# Interface swaps in a minibinder against a DUF493 protein

The starting design was an 86-residue helical minibinder, modelled against the strands of a bacterial DUF493 domain-containing protein.

Target: MEGRETLIDFPCTYPLKVVGKNTEEFQTEVRSIMAKHVPEPAEVRYSSRTSSGDKYLSLTATFVAQNQEQLTAIYADLAGNKLVLVAL

Starting design: QKILSRANQRVLDRLEDIAFEILERNDEEILSVFRKISFRFDRQTLIRLIRREIKELEELDSSSELREKVIRRLKEILEDFEKEEQ

Predicted starting complex, target first:
Amino acid sequence: MEGRETLIDFPCTYPLKVVGKNTEEFQTEVRSIMAKHVPEPAEVRYSSRTSSGDKYLSLTATFVAQNQEQLTAIYADLAGNKLVLVAL
Amino acid sequence: QKILSRANQRVLDRLEDIAFEILERNDEEILSVFRKISFRFDRQTLIRLIRREIKELEELDSSSELREKVIRRLKEILEDFEKEEQ
């Protein structure tokens, strides 16, 4: 019996990485998506890094994920946003 | 760090690096294949996704240095997953 590969132990600290063009608009859209799904948006910690040419930005939104439904909803909104090039 | 062991954090960082390289090279075909990866899933699901991505990349008509590099780096991630299972 292999076991245990399965579930994220919620609540858990989750580092969501989202990549897009290095613009204010992209960051605003990501923050807006997070605010829809996180009960206390001010608790989301943001950090970023840029591609070598500074054209692209990876924004890391670190938050306490409450359950799988929340994660699935966030990723669905990210996938539907034209400014999000990759959601990891 | 509960859901992300140090090894899993390394995988996430490596996927981020791959994404940047694809974007900097402006390769829409490779990007469309790569963006299907999502780390939100459990480890076994991520392994299956990466294997599928490698197969899709291998099946692209055009070959390029970028394609071969992305395939190689994804295979290295799979090797690391295999070591952790032992």
């Amino acid at each position: 019996m292999e076991g245990r590969e399965t579930l994220i132990d919620f609540p858990c600290t989750y580092p969501l990485k989202v990549v897009g063009k290095n613009t204010e608009e992209f960051q605003t859209e990501v923050r807006s998506i997070m605010a829809k799904h996180v009960p206390e948006p001010a608790e989301v910690r943001y950090s970023s890094r840029t591609s070598s040419g500074d054209k692209y930005l990876s924004l890391t939104a670190t938050f306490v994920a409450q359950n799988q439904e929340q994660l699935t909803a966030i990723y669905a909104d990210l996938a539907g946003n034209k400014l999000v090039l990759v959601a990891l | 760090q509960k859901i992300l062991s140090r090894a899993n954090q390394r995988v996430l960082d490596r996927l981020e690096d791959i994404a940047f390289e694809i974007l900097e090279r402006n390769d829409e075909e490779i990007l469309s294949v790569f963006r299907k990866i999502s780390f939100r899933f459990d480890r076994q699901t991520l392994i299956r996704l990466i294997r599928r991505e490698i197969k899709e990349l291998e099946e692209l008509d055009s070959s390029s240095e970028l394609r071969e590099k992305v395939i190689r780096r994804l295979k290295e991630i799979l090797e690391d997953f295999e070591k952790e299972e032992q």

All structures and binding effects here were predicted computationally and are not experimental findings.

On the binder's first helix, F20 lay among target V19, R49 to S51 and Y56 to S58. Binder D13, E16 and D17 formed salt bridges with the basic patch of target K17 and R49, while binder L15, A19 and L23 covered target L88, V86 and L85, respectively. Each variant added swaps to the best design so far and was compared with it.

## L23->F + S38->F

The predicted effect of L23->F + S38->F was unfavorable for binding. Binder F23 still lay against target Y56 and L85 and reached V86, but lost the backbone hydrogen bond to Y56. Binder F38, replacing a loosely engaged loop serine, met target V86 and paired its backbone with A87. The binder shifted, its L12 and L15 leaving target K17 and L88, so the rings may have fitted only at the expense of existing packing.

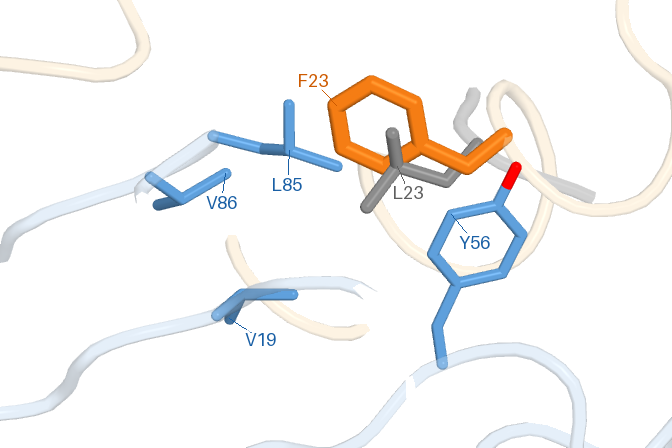
L23->F beside target V19, Y56, L85 and V86, with the old side chain gray, the new one orange and target residues blue. Only one of the repeated predictions is pictured each time, with dashes for its possible hydrogen bonds; the text goes by what most predictions agree on, which may be fewer bonds.

## L4->H + R43->A

The model suggested that L4->H + R43->A left affinity about where it was. Binder L4 had rested on target P15, whereas histidine found no lasting partner, and binder D42 left target T6. Binder position 43 had no stable contact in either form. The lost packing seemed to matter little here, and the pair was not kept.

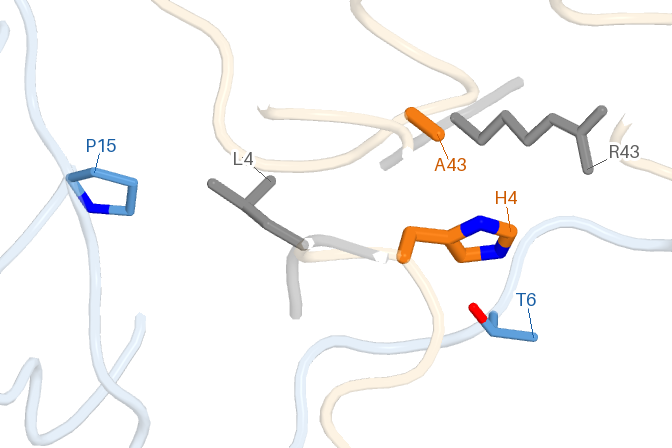
L4->H + R43->A with target T6 and P15.

## L4->F + F20->Y

With L4->F + F20->Y, computed affinity was lowered relative to the starting design. Binder F4 added packing with target Y14 and a backbone hydrogen bond with T13. Binder Y20 hydrogen-bonded to the backbone of target R49 and S58 but no longer packed against L57 and S58. A hydroxyl may have suited this snug site poorly, though neither swap was tested alone.

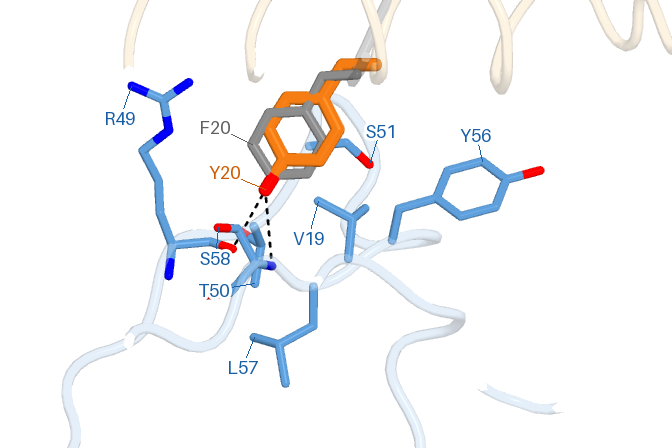
F20->Y among target V19, R49 to S51 and Y56 to S58.

## I3->E + F39->G

The binder next received I3->E + F39->G, and the predicted outcome was an improvement. Binder position 3 only grazed the target before and after. Binder F39 had brushed target Y14 and L88, whereas G39 made a backbone hydrogen bond to target Y75. Binder R40, F41 and D42 gained packing on target Q68, L88 and L7, respectively.

Glycine's small size and flexibility plausibly let the loop settle, although the glutamate may also have contributed. Both swaps were carried forward.

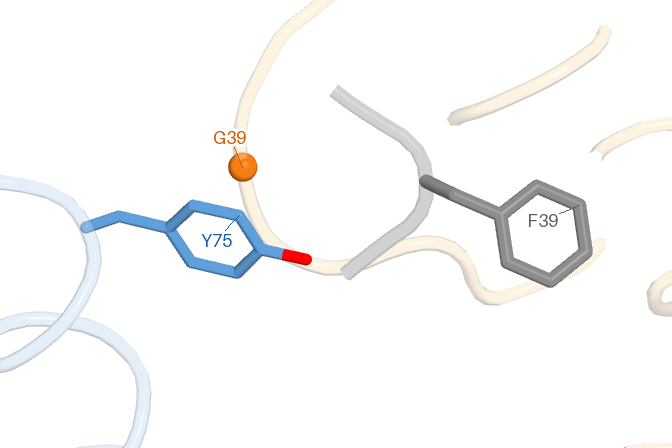
F39->G near target Y75, with the old binder laid onto the new pose.

## E3->H + D13->W

Modelled binding with E3->H + D13->W roughly held. Binder H3 settled against target T13, and binder W13 exchanged the aspartate's salt bridge to target K17 for packing on R49. Aromatic rings can lie favorably against arginine, so new packing may have offset the lost charge pair. Neither swap was kept.

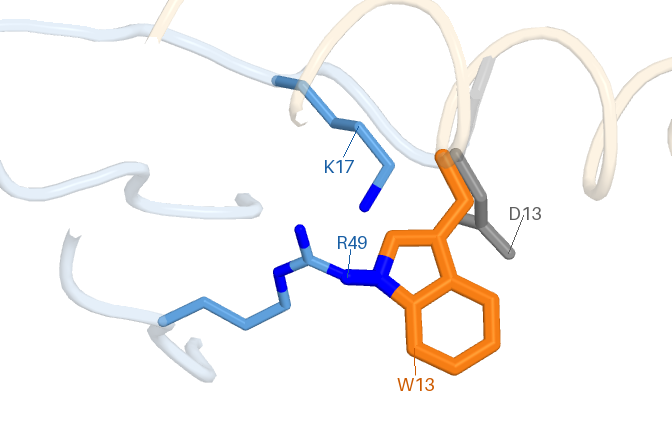
D13->W with target K17 and R49.

## D13->H + R35->E

For predicted binding, D13->H + R35->E was strongly detrimental. Binder H13 also traded the bridge to target K17 for contact with R49. On the second helix, binder R35 had donated hydrogen bonds to the backbone of target V84 and L85, which a charged glutamate cannot do, and E35 only skimmed L85. Losing two polar anchors together probably explained the large drop.

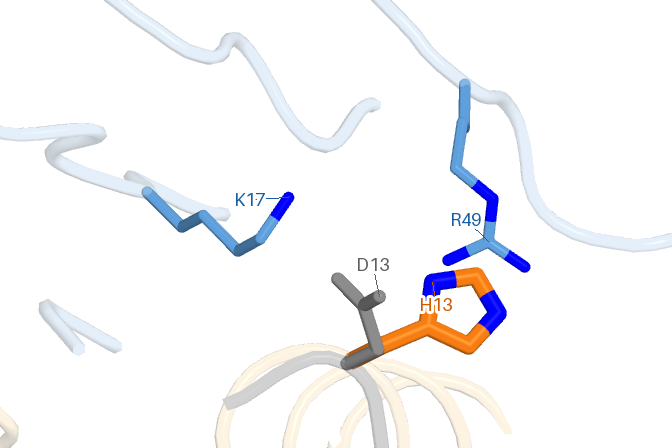
D13->H with target K17 and R49.

## F20->Y + E24->D

The computed effect of F20->Y + E24->D was highly unfavorable. Binder Y20 again bonded to the target backbone, this time losing packing on target V19, L57 and S58. The shorter binder D24 gave up the hydrogen bond to target S51 and close contact with S51 and Y56. Both tyrosine variants thus suggested that new hydrogen bonds did not repay lost ring packing.

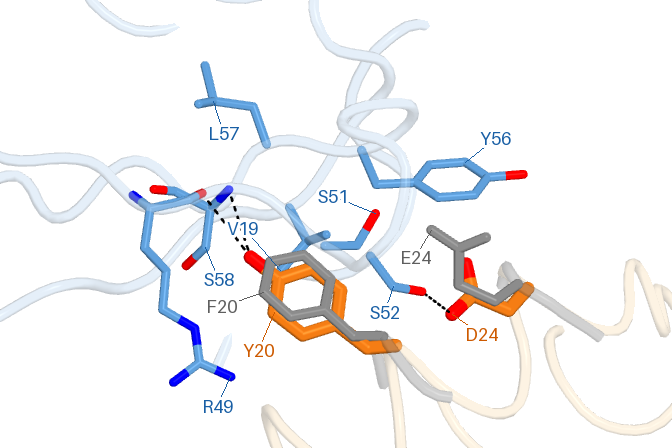
F20->Y + E24->D with target V19, R49, S51, S52 and Y56 to S58.

## F41->M + D42->T

The model put affinity lower than before with F41->M + D42->T. Binder M41 kept target L88 but touched Y14 in place of Y75. Binder T42 spread from target L7 to T6 and I8 as well, while binder R40 left target Q68. The contacts did not clearly explain the decline, though the aspartate may have helped shape the loop.

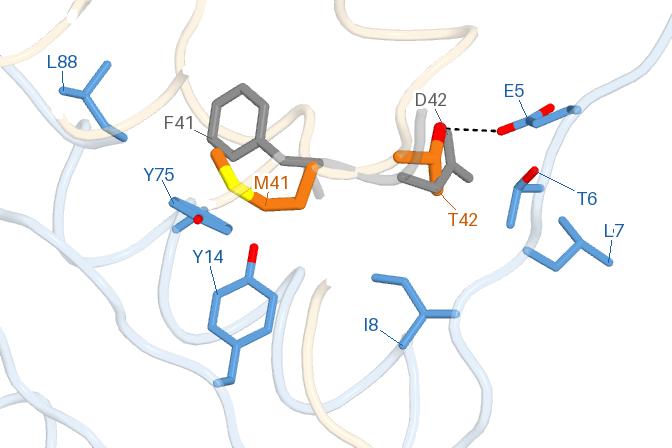
F41->M + D42->T with target E5 to I8, Y14, Y75 and L88.

## E24->D + F41->M

With E24->D + F41->M, predicted affinity rose above that of the best design so far. Binder D24 kept the hydrogen bond to target S51, though not the glutamate's packing. Binder M41 left target Y75, stayed on L88 and gained a backbone hydrogen bond to Y14. Binder A19 lost touch with target V86.

Each swap had appeared in a losing pair, suggesting that the earlier partners, F20->Y and D42->T, had been costly, at least in those combinations. The flexible methionine may have helped seat the loop, but its share was not isolated. Both swaps were carried forward.

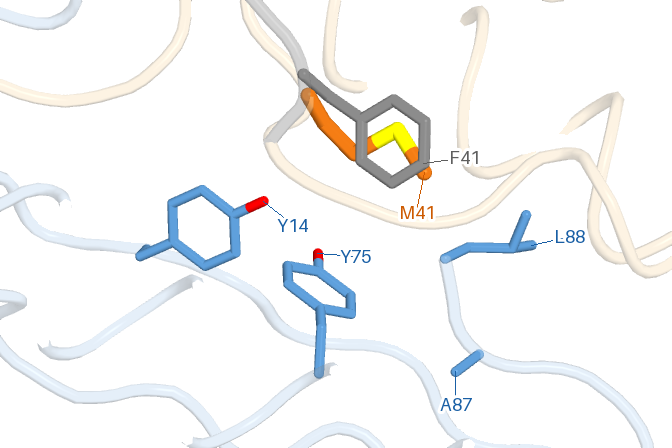
F41->M with target Y14, Y75, A87 and L88.

## K2->N + R40->G

Making K2->N + R40->G brought essentially no change in modelled binding. Binder N2 replaced the lysine's salt bridge to target D9 with hydrogen bonds to the D9 and P11 backbone. Binder G40 gave up arginine's packing on target I8 and Q68 but bonded through its backbone to Y14 and Q68. Binder S38, G39 and M41 lost hydrogen bonds, so gains and losses may have cancelled. The pair was set aside.

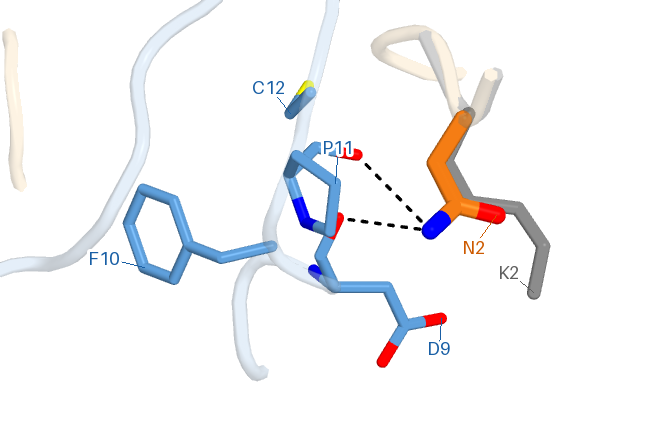
K2->N with target D9, F10, P11 and C12.

## K2->N + S38->G

Predicted binding with K2->N + S38->G worsened. Binder N2 made the same trade at target D9. Binder G38, lacking serine's hydroxyl, lost the hydrogen bond to the target A87 backbone, and binder D24 and M41 lost theirs to target S51 and Y14. New packing of M41 on Y14 apparently did not compensate.

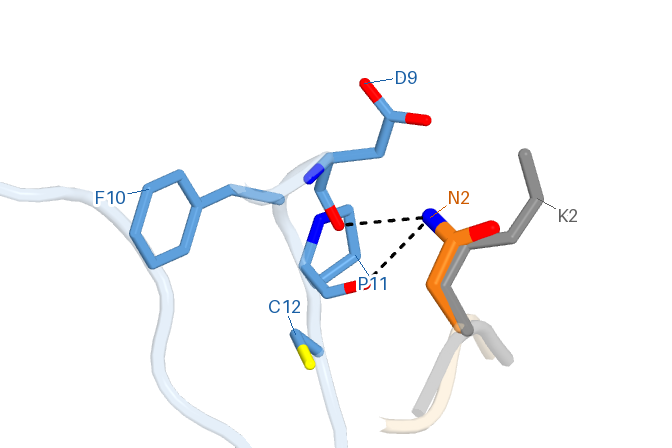
K2->N beside target D9 to C12.

## Q1->H + D42->S

As far as computed binding went, Q1->H + D42->S was very detrimental. Binder H1 kept target V64 but lost P11. Binder S42 made only glancing contact where aspartate had packed on target T6 and I8. Binder R40 also left target I8, and binder M41 left target Y14 and L88. This again hinted that D42 supported the loop, though the histidine could have shared the blame.

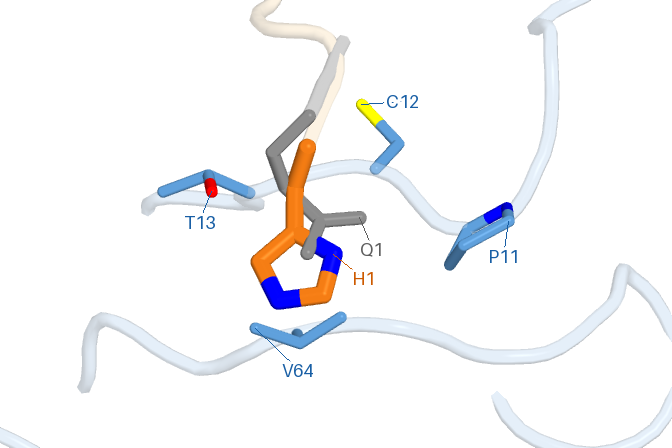
Q1->H with target P11, C12, T13 and V64.

## Q1->N + L4->F

The expected effect of Q1->N + L4->F on binding was unfavorable. Binder N1 kept the same partners, while binder F4 added target I8, C12 and a backbone bond with T13. However, binder R40 left target I8, and binder G39 and M41 lost their bonds to target Y75 and Y14. Both variants containing F4 fared worse, so the larger ring may have disturbed the surrounding fit.

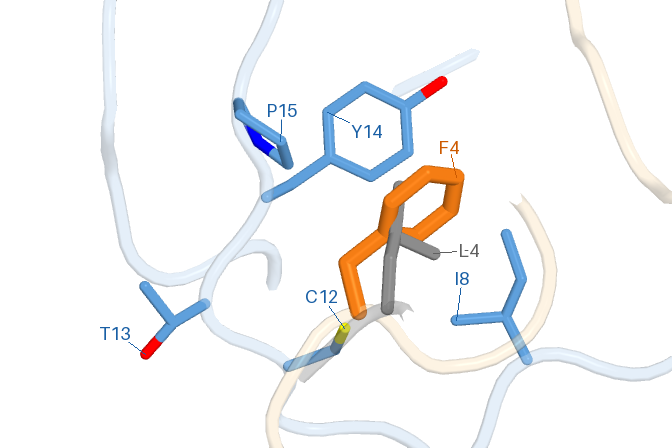
L4->F with target I8 and C12 to P15.

## R40->G + T45->Q

In the model, R40->G + T45->Q left affinity much as it was. Binder position 45 had no lasting contact either way. Binder G40 again bonded to target Y14 and Q68, while binder S38, G39 and M41 lost their hydrogen bonds. The loop seemed to have a second, comparable arrangement, and the pair was not kept.

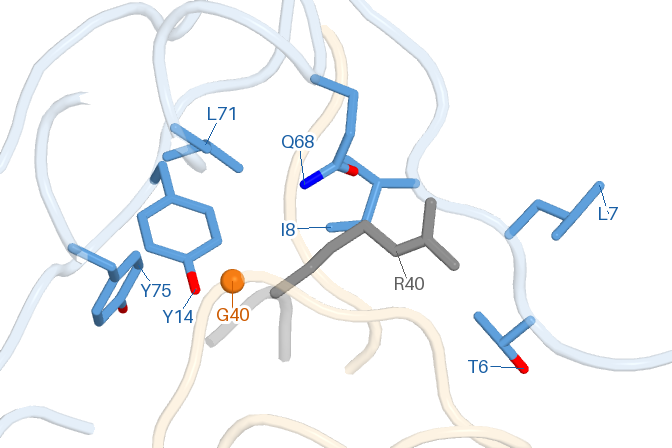
R40->G with target T6 to I8, Y14, Q68, L71 and Y75.

## Q44->R + E84->D

With Q44->R + E84->D, predicted affinity was neither clearly raised nor lowered. Binder R44 lost glutamine's packing on target T6, and binder position 84 stayed out of the interface. That edge contact appeared dispensable here. Neither swap was retained.

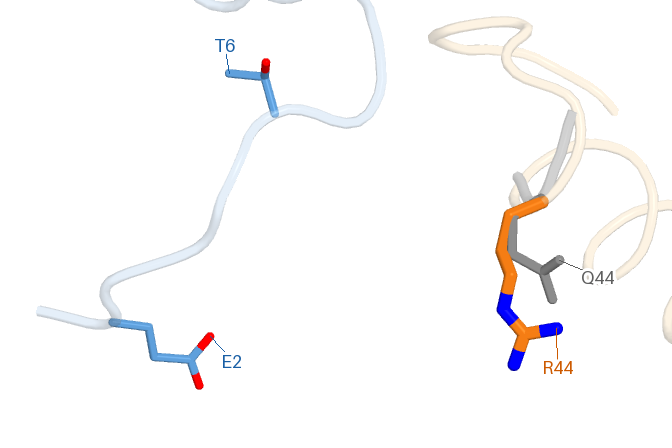
Q44->R with target E2 and T6.

## K2->N + Q44->R

The binder was given K2->N + Q44->R, and the computed outcome was a decline. Binder N2 again lacked the salt bridge to target D9, and binder R44 only brushed target E2 and T6. Binder R40 lost packing on target I8 and Q68, and binder M41 its bond to target Y14. Each swap had been tolerated in another pairing, so small costs may have added up.

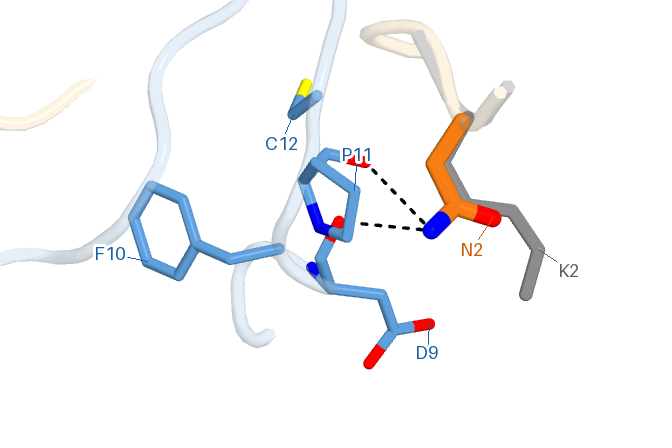
K2->N near target D9 to C12.

## L23->M + L31->I

Modelled binding with L23->M + L31->I worsened sharply. Binder M23 added target V19 and V86 to its partners, while binder I31 lost a faint touch with target L85 and V86. Farther away, binder G39 and M41 lost their bonds to target Y75 and Y14. The local contacts did not explain so large a drop, though altered helix packing may have unsettled the loop.

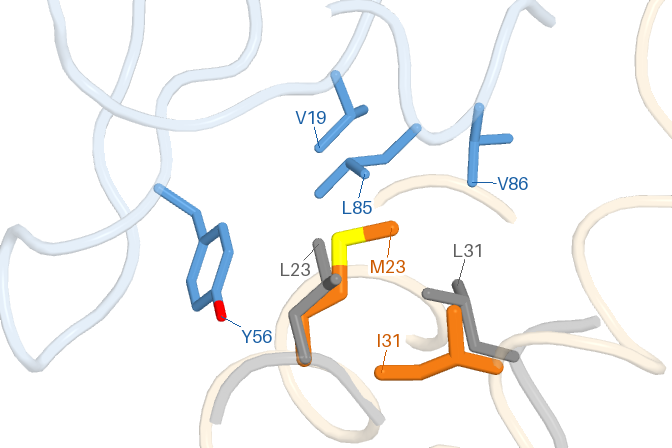
L23->M + L31->I with target V19, Y56, L85 and V86.

## L4->Q + D13->P

For predicted binding, L4->Q + D13->P was severely detrimental. Polar binder Q4 abandoned target Y14 and P15, and binder P13 lost the salt bridge to target K17. Proline also lacks the amide hydrogen a helix needs and may have distorted the first helix. The binder moved, breaking hydrogen bonds from its K2 and R35 to target T13 and V84.

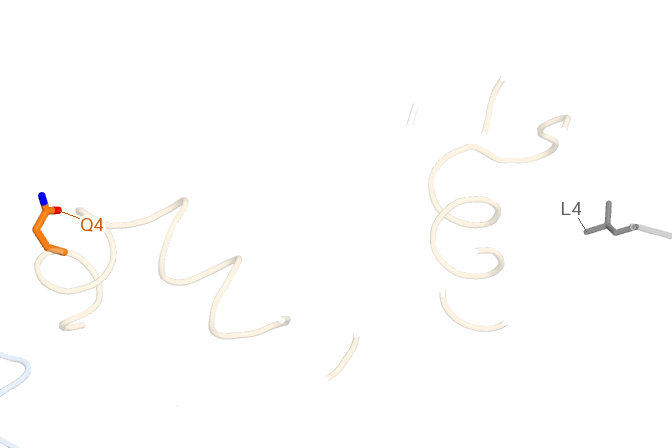
L4->Q, with the old binder laid onto the new pose.

## K2->W + L23->G

The modelled effect of K2->W + L23->G was unfavorable for binding. Binder W2 lost both the salt bridge to target D9 and the backbone pairing with T13. Binder G23 made a backbone hydrogen bond to target Y56 but had no side chain to cover Y56 and L85. The binder repositioned, its L4 and L12 leaving target P15 and K17, plausibly because two separate footholds had gone.

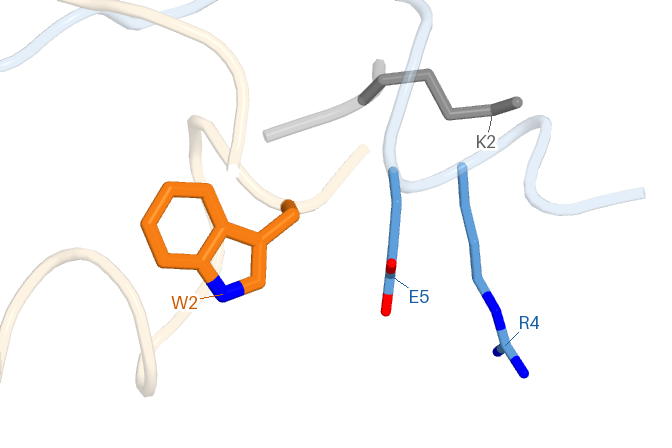
K2->W near target R4 and E5, with the old binder laid onto the new pose.

## The final design and what the target favored

The best design overall came from the E24->D + F41->M variant and carried I3->E + E24->D + F39->G + F41->M. It was predicted to bind far better than the start, with a confidently modelled interface.

Final design: QKELSRANQRVLDRLEDIAFEILDRNDEEILSVFRKISGRMDRQTLIRLIRREIKELEELDSSSELREKVIRRLKEILEDFEKEEQ

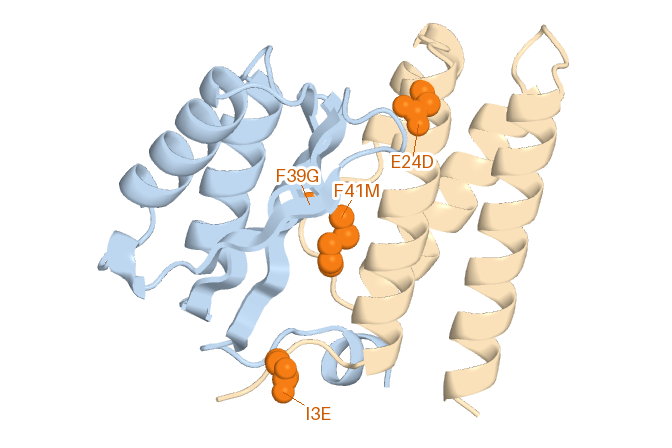
The final complex, with the target pale blue, the binder pale orange and side chains that differ from the start as orange spheres.

On the binder's first helix, the predictions favored phenylalanine at 20 against the target's strands, leucine at 23 against target Y56 and L85, acids at 13, 16 and 17 facing target K17 and R49, and a hydrogen-bond acceptor at 24 for target S51. Tryptophan at binder position 13 was tolerated in one pairing.

Elsewhere on the binder, they favored K2 beside target D9, a medium-sized hydrophobe at 4 on target Y14 and P15, and R35 donating to the target backbone. Both gains included a smaller or more flexible replacement for a binder loop phenylalanine, leaving S38, G39 and M41 hydrogen-bonded to target A87, Y75 and Y14, with binder D42 retained alongside.

Although paired swaps left individual blame uncertain, the predictions argued against tyrosine at binder position 20, phenylalanine at 4, proline in the first helix, charge reversal at 35, and replacing L23 or D42. Extra local contacts often failed to help when others were lost across the interface.